Reshaping a nanobody against ribosomal protein uL22

A surface that mixes charged side chains with small nonpolar patches poses a chemical problem: a binder must cover the greasy parts while giving any polar group it buries a partner in place of water. Here that surface belongs to large ribosomal subunit protein uL22 from Spirochaetota, and the binder is a nanobody. Nothing was measured; all structures and effects come from computer prediction.

Target sequence: MEAKKGYKAFAKNLPMSPFKIRPIADNIRRKPYSEAIAILENLPNKGAKFLKKVIQSAAANALNQNNMLDEDSLYIKELMVDGGPIQKRMWPRSRGRADRLLKRSSHISVVVEEIGAGE

Starting nanobody: QVQLQESGGGLVQAGGSLRLSCVASGRDLSELLNVWFRQAPGKERKFVAAIWNSWIRYAESVKGRFTISRDNAKNTVHLQMNSLKPEDTAVYYCHSFDLDTSEQYWGKGTQVTVSS

A model of the two together, with the target as the first chain:
Amino acid sequence: MEAKKGYKAFAKNLPMSPFKIRPIADNIRRKPYSEAIAILENLPNKGAKFLKKVIQSAAANALNQNNMLDEDSLYIKELMVDGGPIQKRMWPRSRGRADRLLKRSSHISVVVEEIGAGE
Amino acid sequence: QVQLQESGGGLVQAGGSLRLSCVASGRDLSELLNVWFRQAPGKERKFVAAIWNSWIRYAESVKGRFTISRDNAKNTVHLQMNSLKPEDTAVYYCHSFDLDTSEQYWGKGTQVTVSS
């Protein structure tokens, strides 16, 4: 039987620049799941909260697919923070408000994997 | 070339204790995630315990009975197994994982048999 490579989760169109999220992601990539969560819980910023939620979703997906899985046997195999759409202008049919903001967005994708999987 | 060698397995009666050791050569275990897995006959390999820096975790089925530790001077990871039960019967594998490079190292396993 082929081993499952990993368990995934995604968050799209998060209202935060990828430049603010990536340094946090770099600090937790490739770490054991529970250590990554502990690191994020000690950070008082919005980017850490977004990362925590996506990583927890991946772990929940793992438990849903394999209820015998031990959560402490997971690590962050992949963690990607990509740029999403940038809002540069308002369309003319807006309600006449001239509230124009440059809004960067982010996509977060994560793969958690069981330690020792595949071999 | 990195090699892991388990020892300390054997036959023990329920309620007894065993101490497993995993000695490494070719790499410093203090730089790695060190894990004990076990595999019972006809079952999938399961996580038992892990140690990485100050991070230590146990499977729920062994909490309070097993203790993982590392002796850096001897490049050895130990698993102290107390209050053994027949369901602990398995081949126990030492596993080391480089979290930065994804390199994996496995020992050949040591048999633990707990009789009732």

Numbering runs sequentially along each chain, not by an antibody scheme. The site combines target loop residues R30 to P32, D70 to S73 and I115 to E119 with S34 and E35 in a helix and Y75 and K77 in a strand. Every mutation is in the binder and is made on the working design, the best so far, which is initially the starting nanobody.

1. Q104S shortens a CDR3 glutamine that only grazes target G116 and A117. After this mutation, the binder is predicted to hold the target more loosely than the working design does. No reliable pose emerges, and such faint original contacts do not explain the loss.

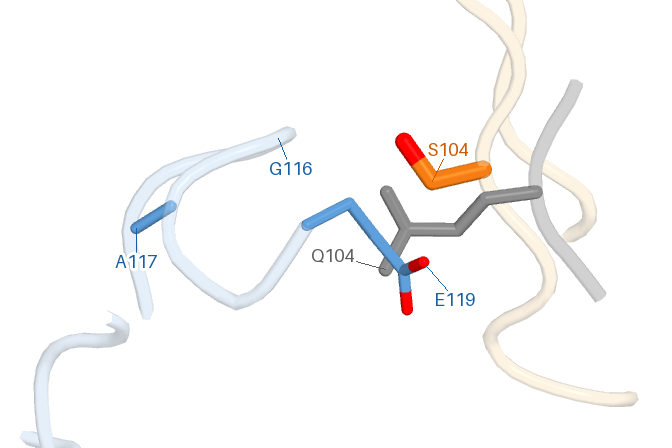
Q104S near target G116, A117 and E119, with the old side chain gray, the new one orange and target residues blue. The close-ups each come from a single predicted structure, whose polar contacts are dashed; the text goes by what most predictions agree on, which may be fewer bonds.

2. R57H and L99V come together. In CDR2, R57 hydrogen-bonds to target S34 and forms a salt bridge with D72; in CDR3, L99 lies against target R30, P32 and Y75, with a backbone hydrogen bond to R30. If both mutations were made, binding would probably be compromised. The placement becomes uncertain. Histidine lacks arginine's reach and dependable charge, and valine is shorter than leucine, so either could be responsible.

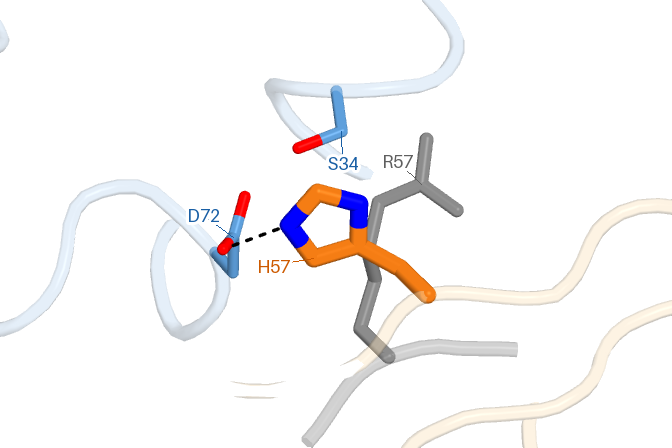
R57H beside target S34 and D72.

3. L99F puts an aromatic ring in place of the leucine resting on target R30, P32 and Y75. The predicted effect is reduced engagement, with no trustworthy pose. Phenylalanine is also hydrophobic, so the spot may be selective for shape.

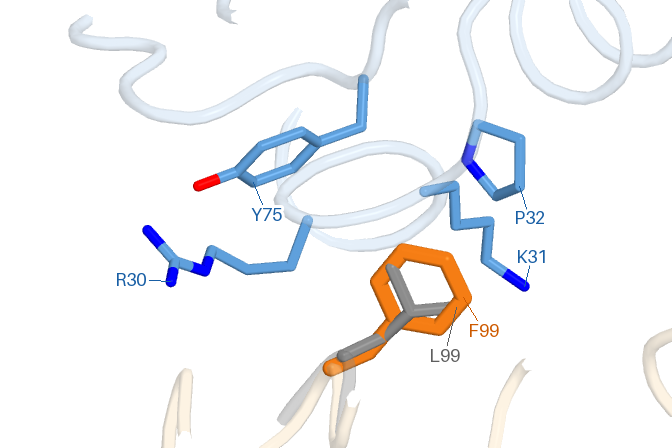
L99F among target R30, K31, P32 and Y75.

4. W55F replaces a CDR2 tryptophan that covers target P32 and E35 and hydrogen-bonds to S34. This design is expected to bind more loosely, and its position is unresolved. Phenylalanine has a smaller ring and no side-chain hydrogen-bond donor, and either difference could matter.

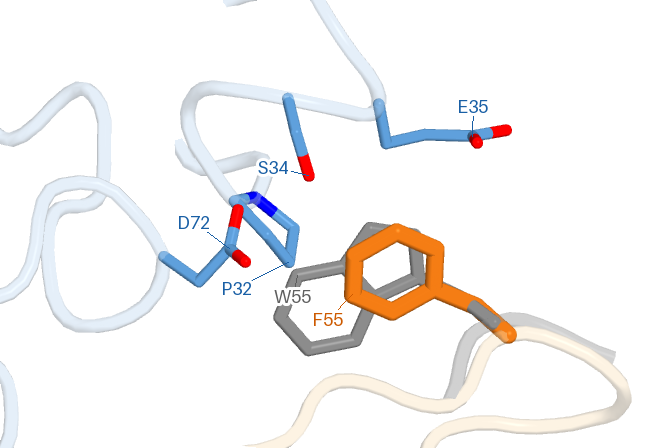
W55F laid onto the earlier pose, with target P32, S34, E35 and D72.

5. D100Q changes a CDR3 aspartate that has no steady contact with the target. With glutamine here, the modelled binder holds on more tightly. Q100 settles against target R30, perhaps because the longer side chain reaches farther. This becomes the working design.

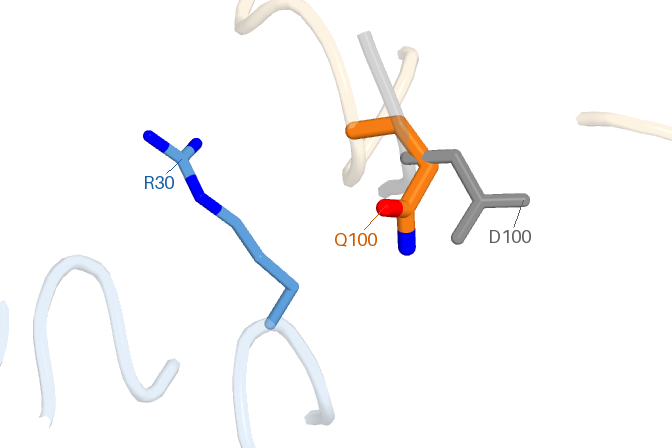
D100Q beside target R30.

6. L99P replaces the leucine that, in the current model, sits on target P32 and Y75. Were this mutation made, binding would probably be severely compromised. No dependable pose is found. Proline gives up leucine's projecting side chain and constrains the backbone, which may disturb both packing and loop shape.

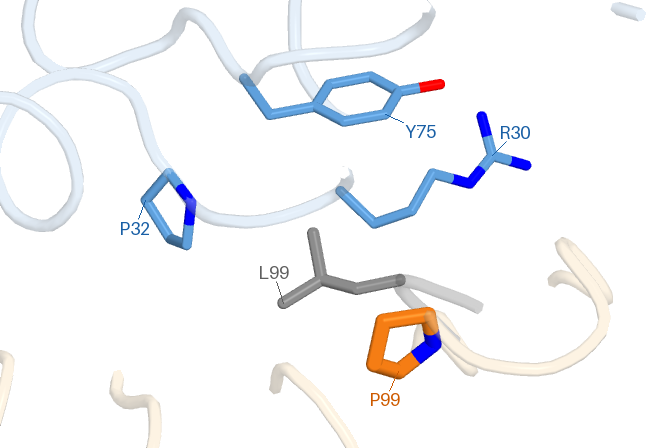
L99P with target R30, P32 and Y75.

7. Y58F removes the hydroxyl from a CDR2 tyrosine that skims target D72, while L99N replaces the leucine on target P32 and Y75. Predicted engagement falls sharply, and the complex cannot be placed with confidence. A polar amide seems a poor match for those rings, although Y58F may contribute too.

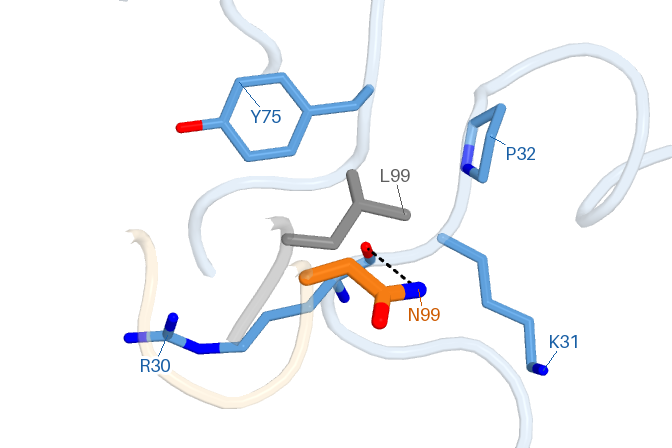
L99N with target R30, K31, P32 and Y75.

8. Y58H puts a smaller, more polar ring at the position skimming target D72. The design is predicted to bind more tightly. H58 makes the same marginal contact, so the contacts offer no explanation. The mutation joins D100Q in the working design.

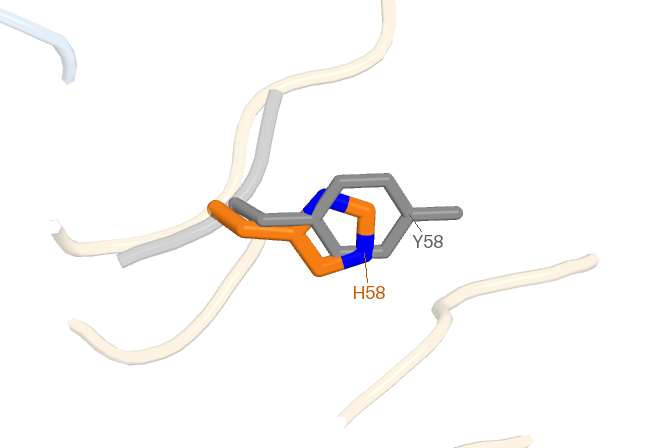
Y58H, with no target residue close enough to be drawn.

9. Q100D restores the original aspartate where glutamine now only brushes target R30. After this reversal, the binder is computed to hold on more loosely. D100 also just brushes R30, forming no salt bridge. The contacts leave the difference unexplained, but the result agrees with design 5: a nearby arginine does not guarantee that an acid helps.

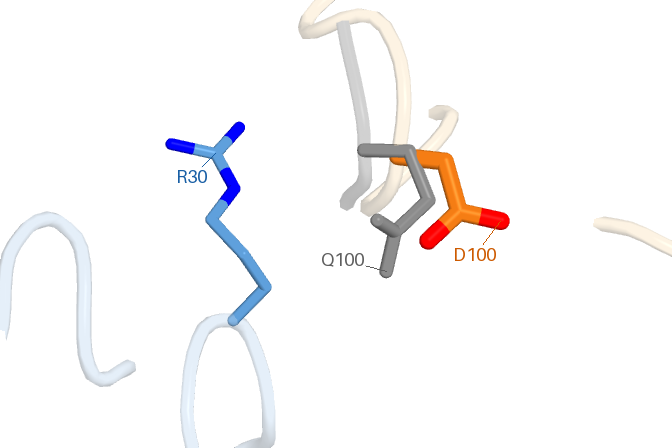
Q100D beside target R30.

10. L99T alters the leucine that packs against target P32 and Y75 and again has its backbone hydrogen bond to R30. With threonine, binding would probably be badly impaired. The model gives no convincing pose; a short, partly polar side chain presumably cannot cover the same patch.

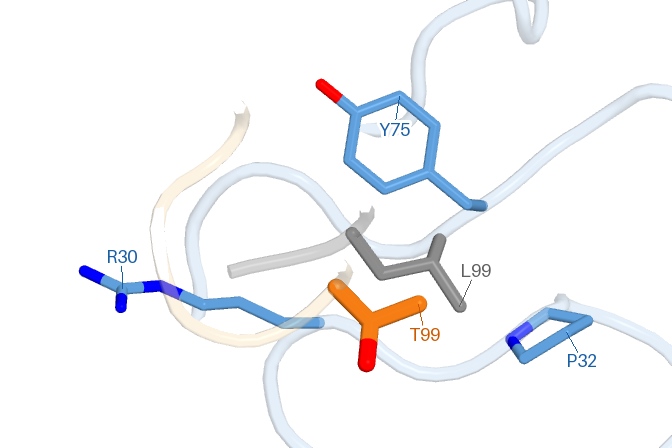
L99T with target R30, P32 and Y75.

11. L99G removes that side chain from target P32 and Y75 altogether. The computed effect on engagement is a large reduction, without a settled pose. Glycine could still make the backbone bond to target R30, which suggests that leucine's packing, or its restraint on the loop, is what counts.

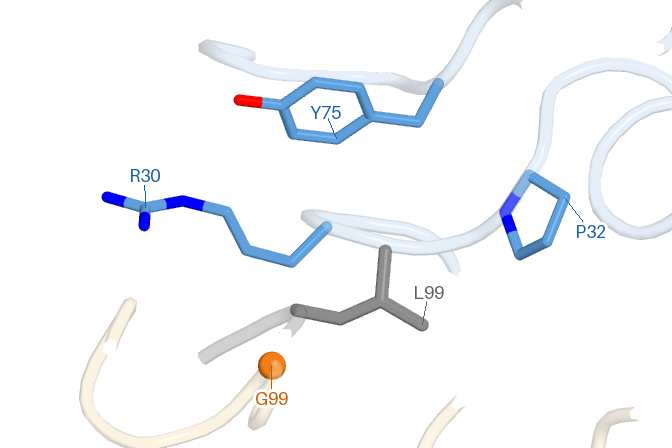
L99G with target R30, P32 and Y75.

12. S102W and Q104S change CDR3 together. In the working design, S102 hydrogen-bonds to target R30, and Q104 to the backbone of target A117. The pair is predicted to loosen binding. W102 leans on target R30 and K77, S104 merely grazes E119, and the pose shifts, costing binder R45 a salt bridge with target E119. The added packing apparently cannot repay the lost polar contacts. Since Q104S was unfavorable alone, tryptophan's share is unclear.

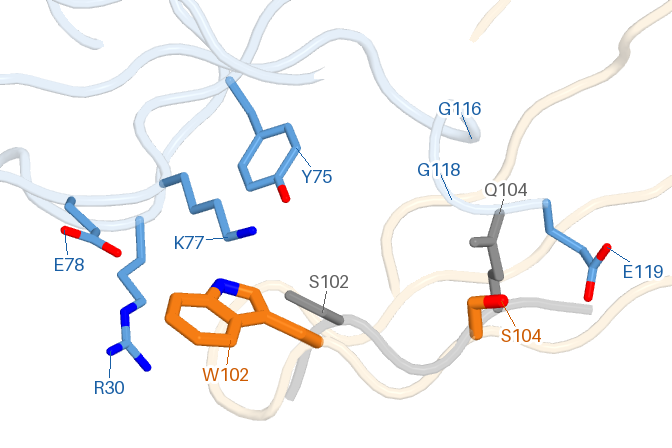
S102W and Q104S, with target residues including R30, K77, G116 and E119.

13. L33D changes a CDR1 leucine lying on target I115, and W55Y changes the tryptophan that meets target P32, S34 and E35. After both, the binder's predicted hold is far weaker, and no clear pose remains. A charge against isoleucine is likely costly, and tyrosine may not reproduce tryptophan's fit, but the effects cannot be separated.

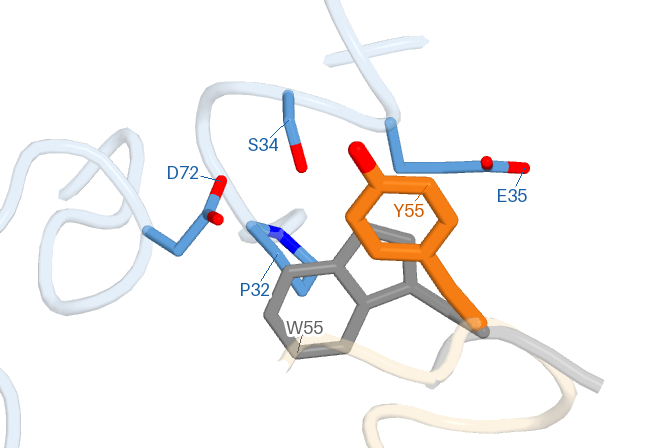
W55Y laid onto the earlier pose, with target P32, S34, E35 and D72.

14. A59T enlarges a CDR2 alanine that hardly reaches target D70, and F97L replaces a CDR3 phenylalanine on target Y75. If both were made, binding would probably improve. T59 hydrogen-bonds to target D70, L97 touches target I115 as well as Y75, and binder Q100 again packs against target R30. The new hydroxyl and the more flexible leucine are both plausible contributors, and neither is tested alone. Both enter the working design.

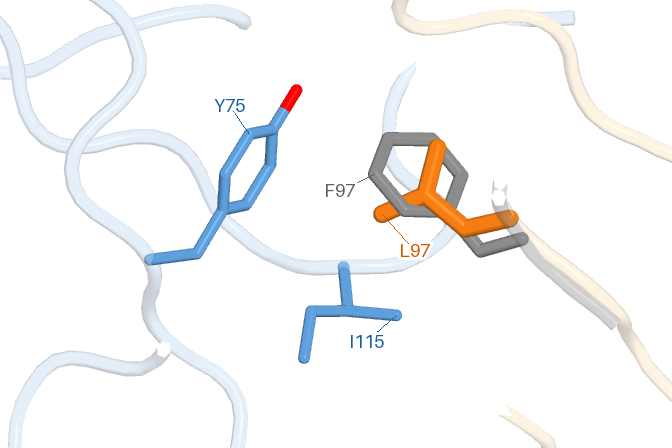
F97L with target Y75 and I115.

15. T59F replaces the threonine bonded to target D70, and S102T adds a methyl to the serine now hydrogen-bonded to target R30 and Y75. Engagement is predicted to drop. F59 simply rests on target D70 and T102 on Y75 and K77, while binder Q104 gains packing on target G116. Trading hydrogen bonds for packing seems unprofitable here, though either mutation could dominate.

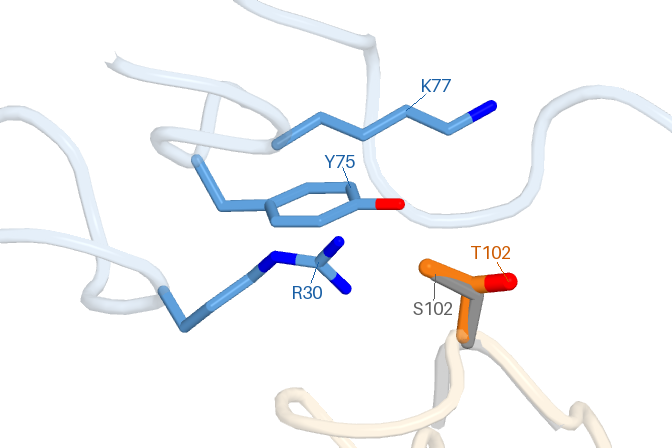
S102T with target R30, Y75 and K77.

16. S102E introduces a negative charge at the serine bonded to target R30 and Y75. This design is expected to bind about as tightly as the working design. E102 forms salt bridges with target R30 and K77 and hydrogen-bonds to Y75, but also lies near target E113. That repulsion, along with the cost of shedding water, may cancel the gains. Serine stays.

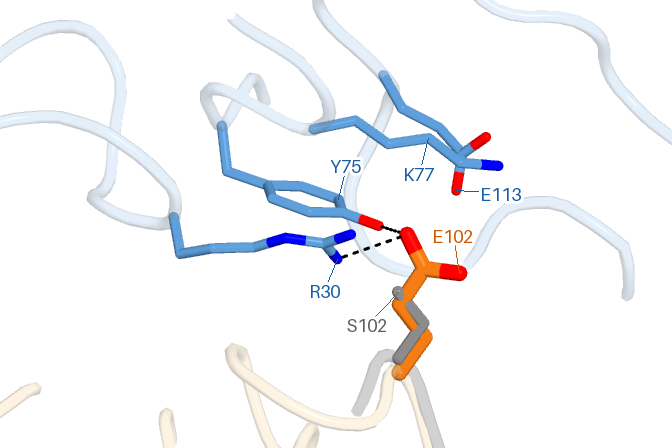
S102E among target R30, Y75, K77 and E113.

17. L33Y swaps the leucine on target I115 for tyrosine. After this mutation, the modelled binder holds on much more loosely, and its placement is unreliable. The bulky, hydroxyl-tipped ring may not fit where a compact aliphatic group does.

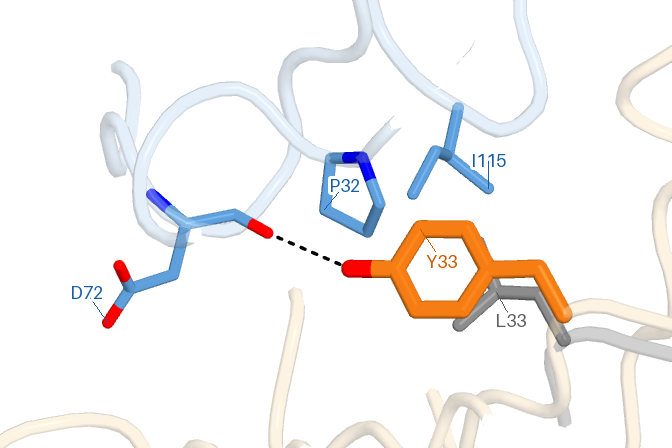
L33Y with target P32, D72 and I115.

18. R57F replaces the arginine paired with target S34 and D72, and T59S trims the threonine bonded to target D70. Together they would probably weaken binding greatly. No credible pose results. Serine keeps a hydroxyl whereas phenylalanine can form neither of arginine's polar interactions, making R57F the likelier cause, though it is not isolated.

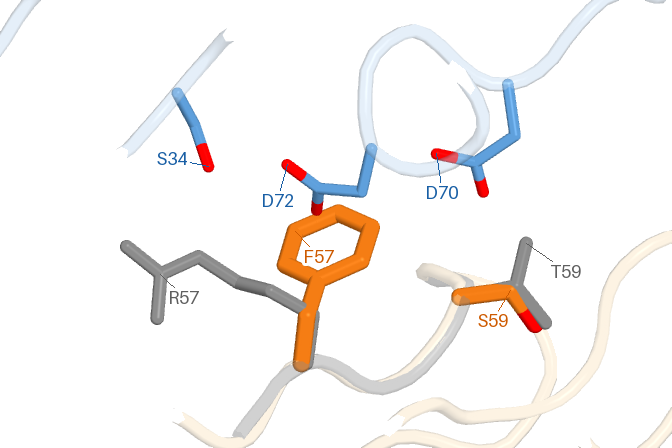
R57F and T59S laid onto the earlier pose, with target S34, D70 and D72.

The best overall is design 14, carrying Y58H, A59T, F97L and D100Q. It is predicted to bind far better than the starting nanobody, with moderate confidence in the modelled interface.

Final nanobody: QVQLQESGGGLVQAGGSLRLSCVASGRDLSELLNVWFRQAPGKERKFVAAIWNSWIRHTESVKGRFTISRDNAKNTVHLQMNSLKPEDTAVYYCHSLDLQTSEQYWGKGTQVTVSS

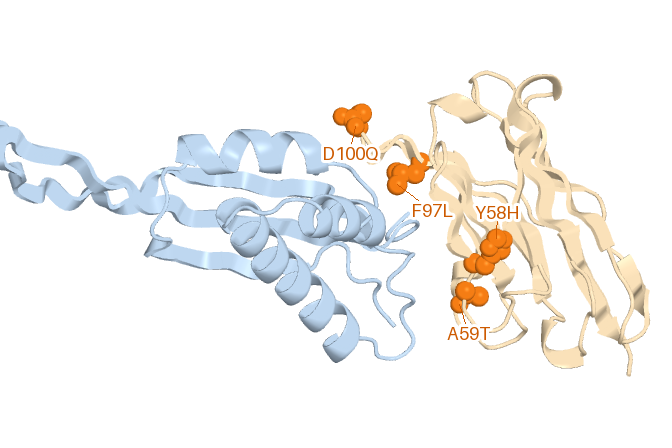
The final complex, with the target pale blue, the binder pale orange and side chains that differ from the start as orange spheres.

For this target, the predictions favor closely fitting nonpolar side chains with well-placed polar partners around them. Binder position 99 wants leucine against target P32 and Y75, as every replacement tried fares worse. Leucine also suits position 33 against target I115, and tryptophan suits position 55 beside target P32, S34 and E35. Binder F37, F47, W52, H95 and W106 supply further packing but are never varied.

Among polar positions, the models favor glutamine at 100 and 104, histidine at 58 for unclear reasons, and serine or glutamate at 102 facing target R30 and Y75. Arginine at 57, opposite target D72, and threonine at 59, opposite D70, appear worth keeping, as does leucine at 97, though the evidence comes from paired mutations. The predictions discourage aromatic rings at 33 and 99, small or polar residues at 99, and giving up hydrogen bonds for extra bulk. An added charge should be judged against all its neighbors, since salt bridges alone do not ensure a predicted gain.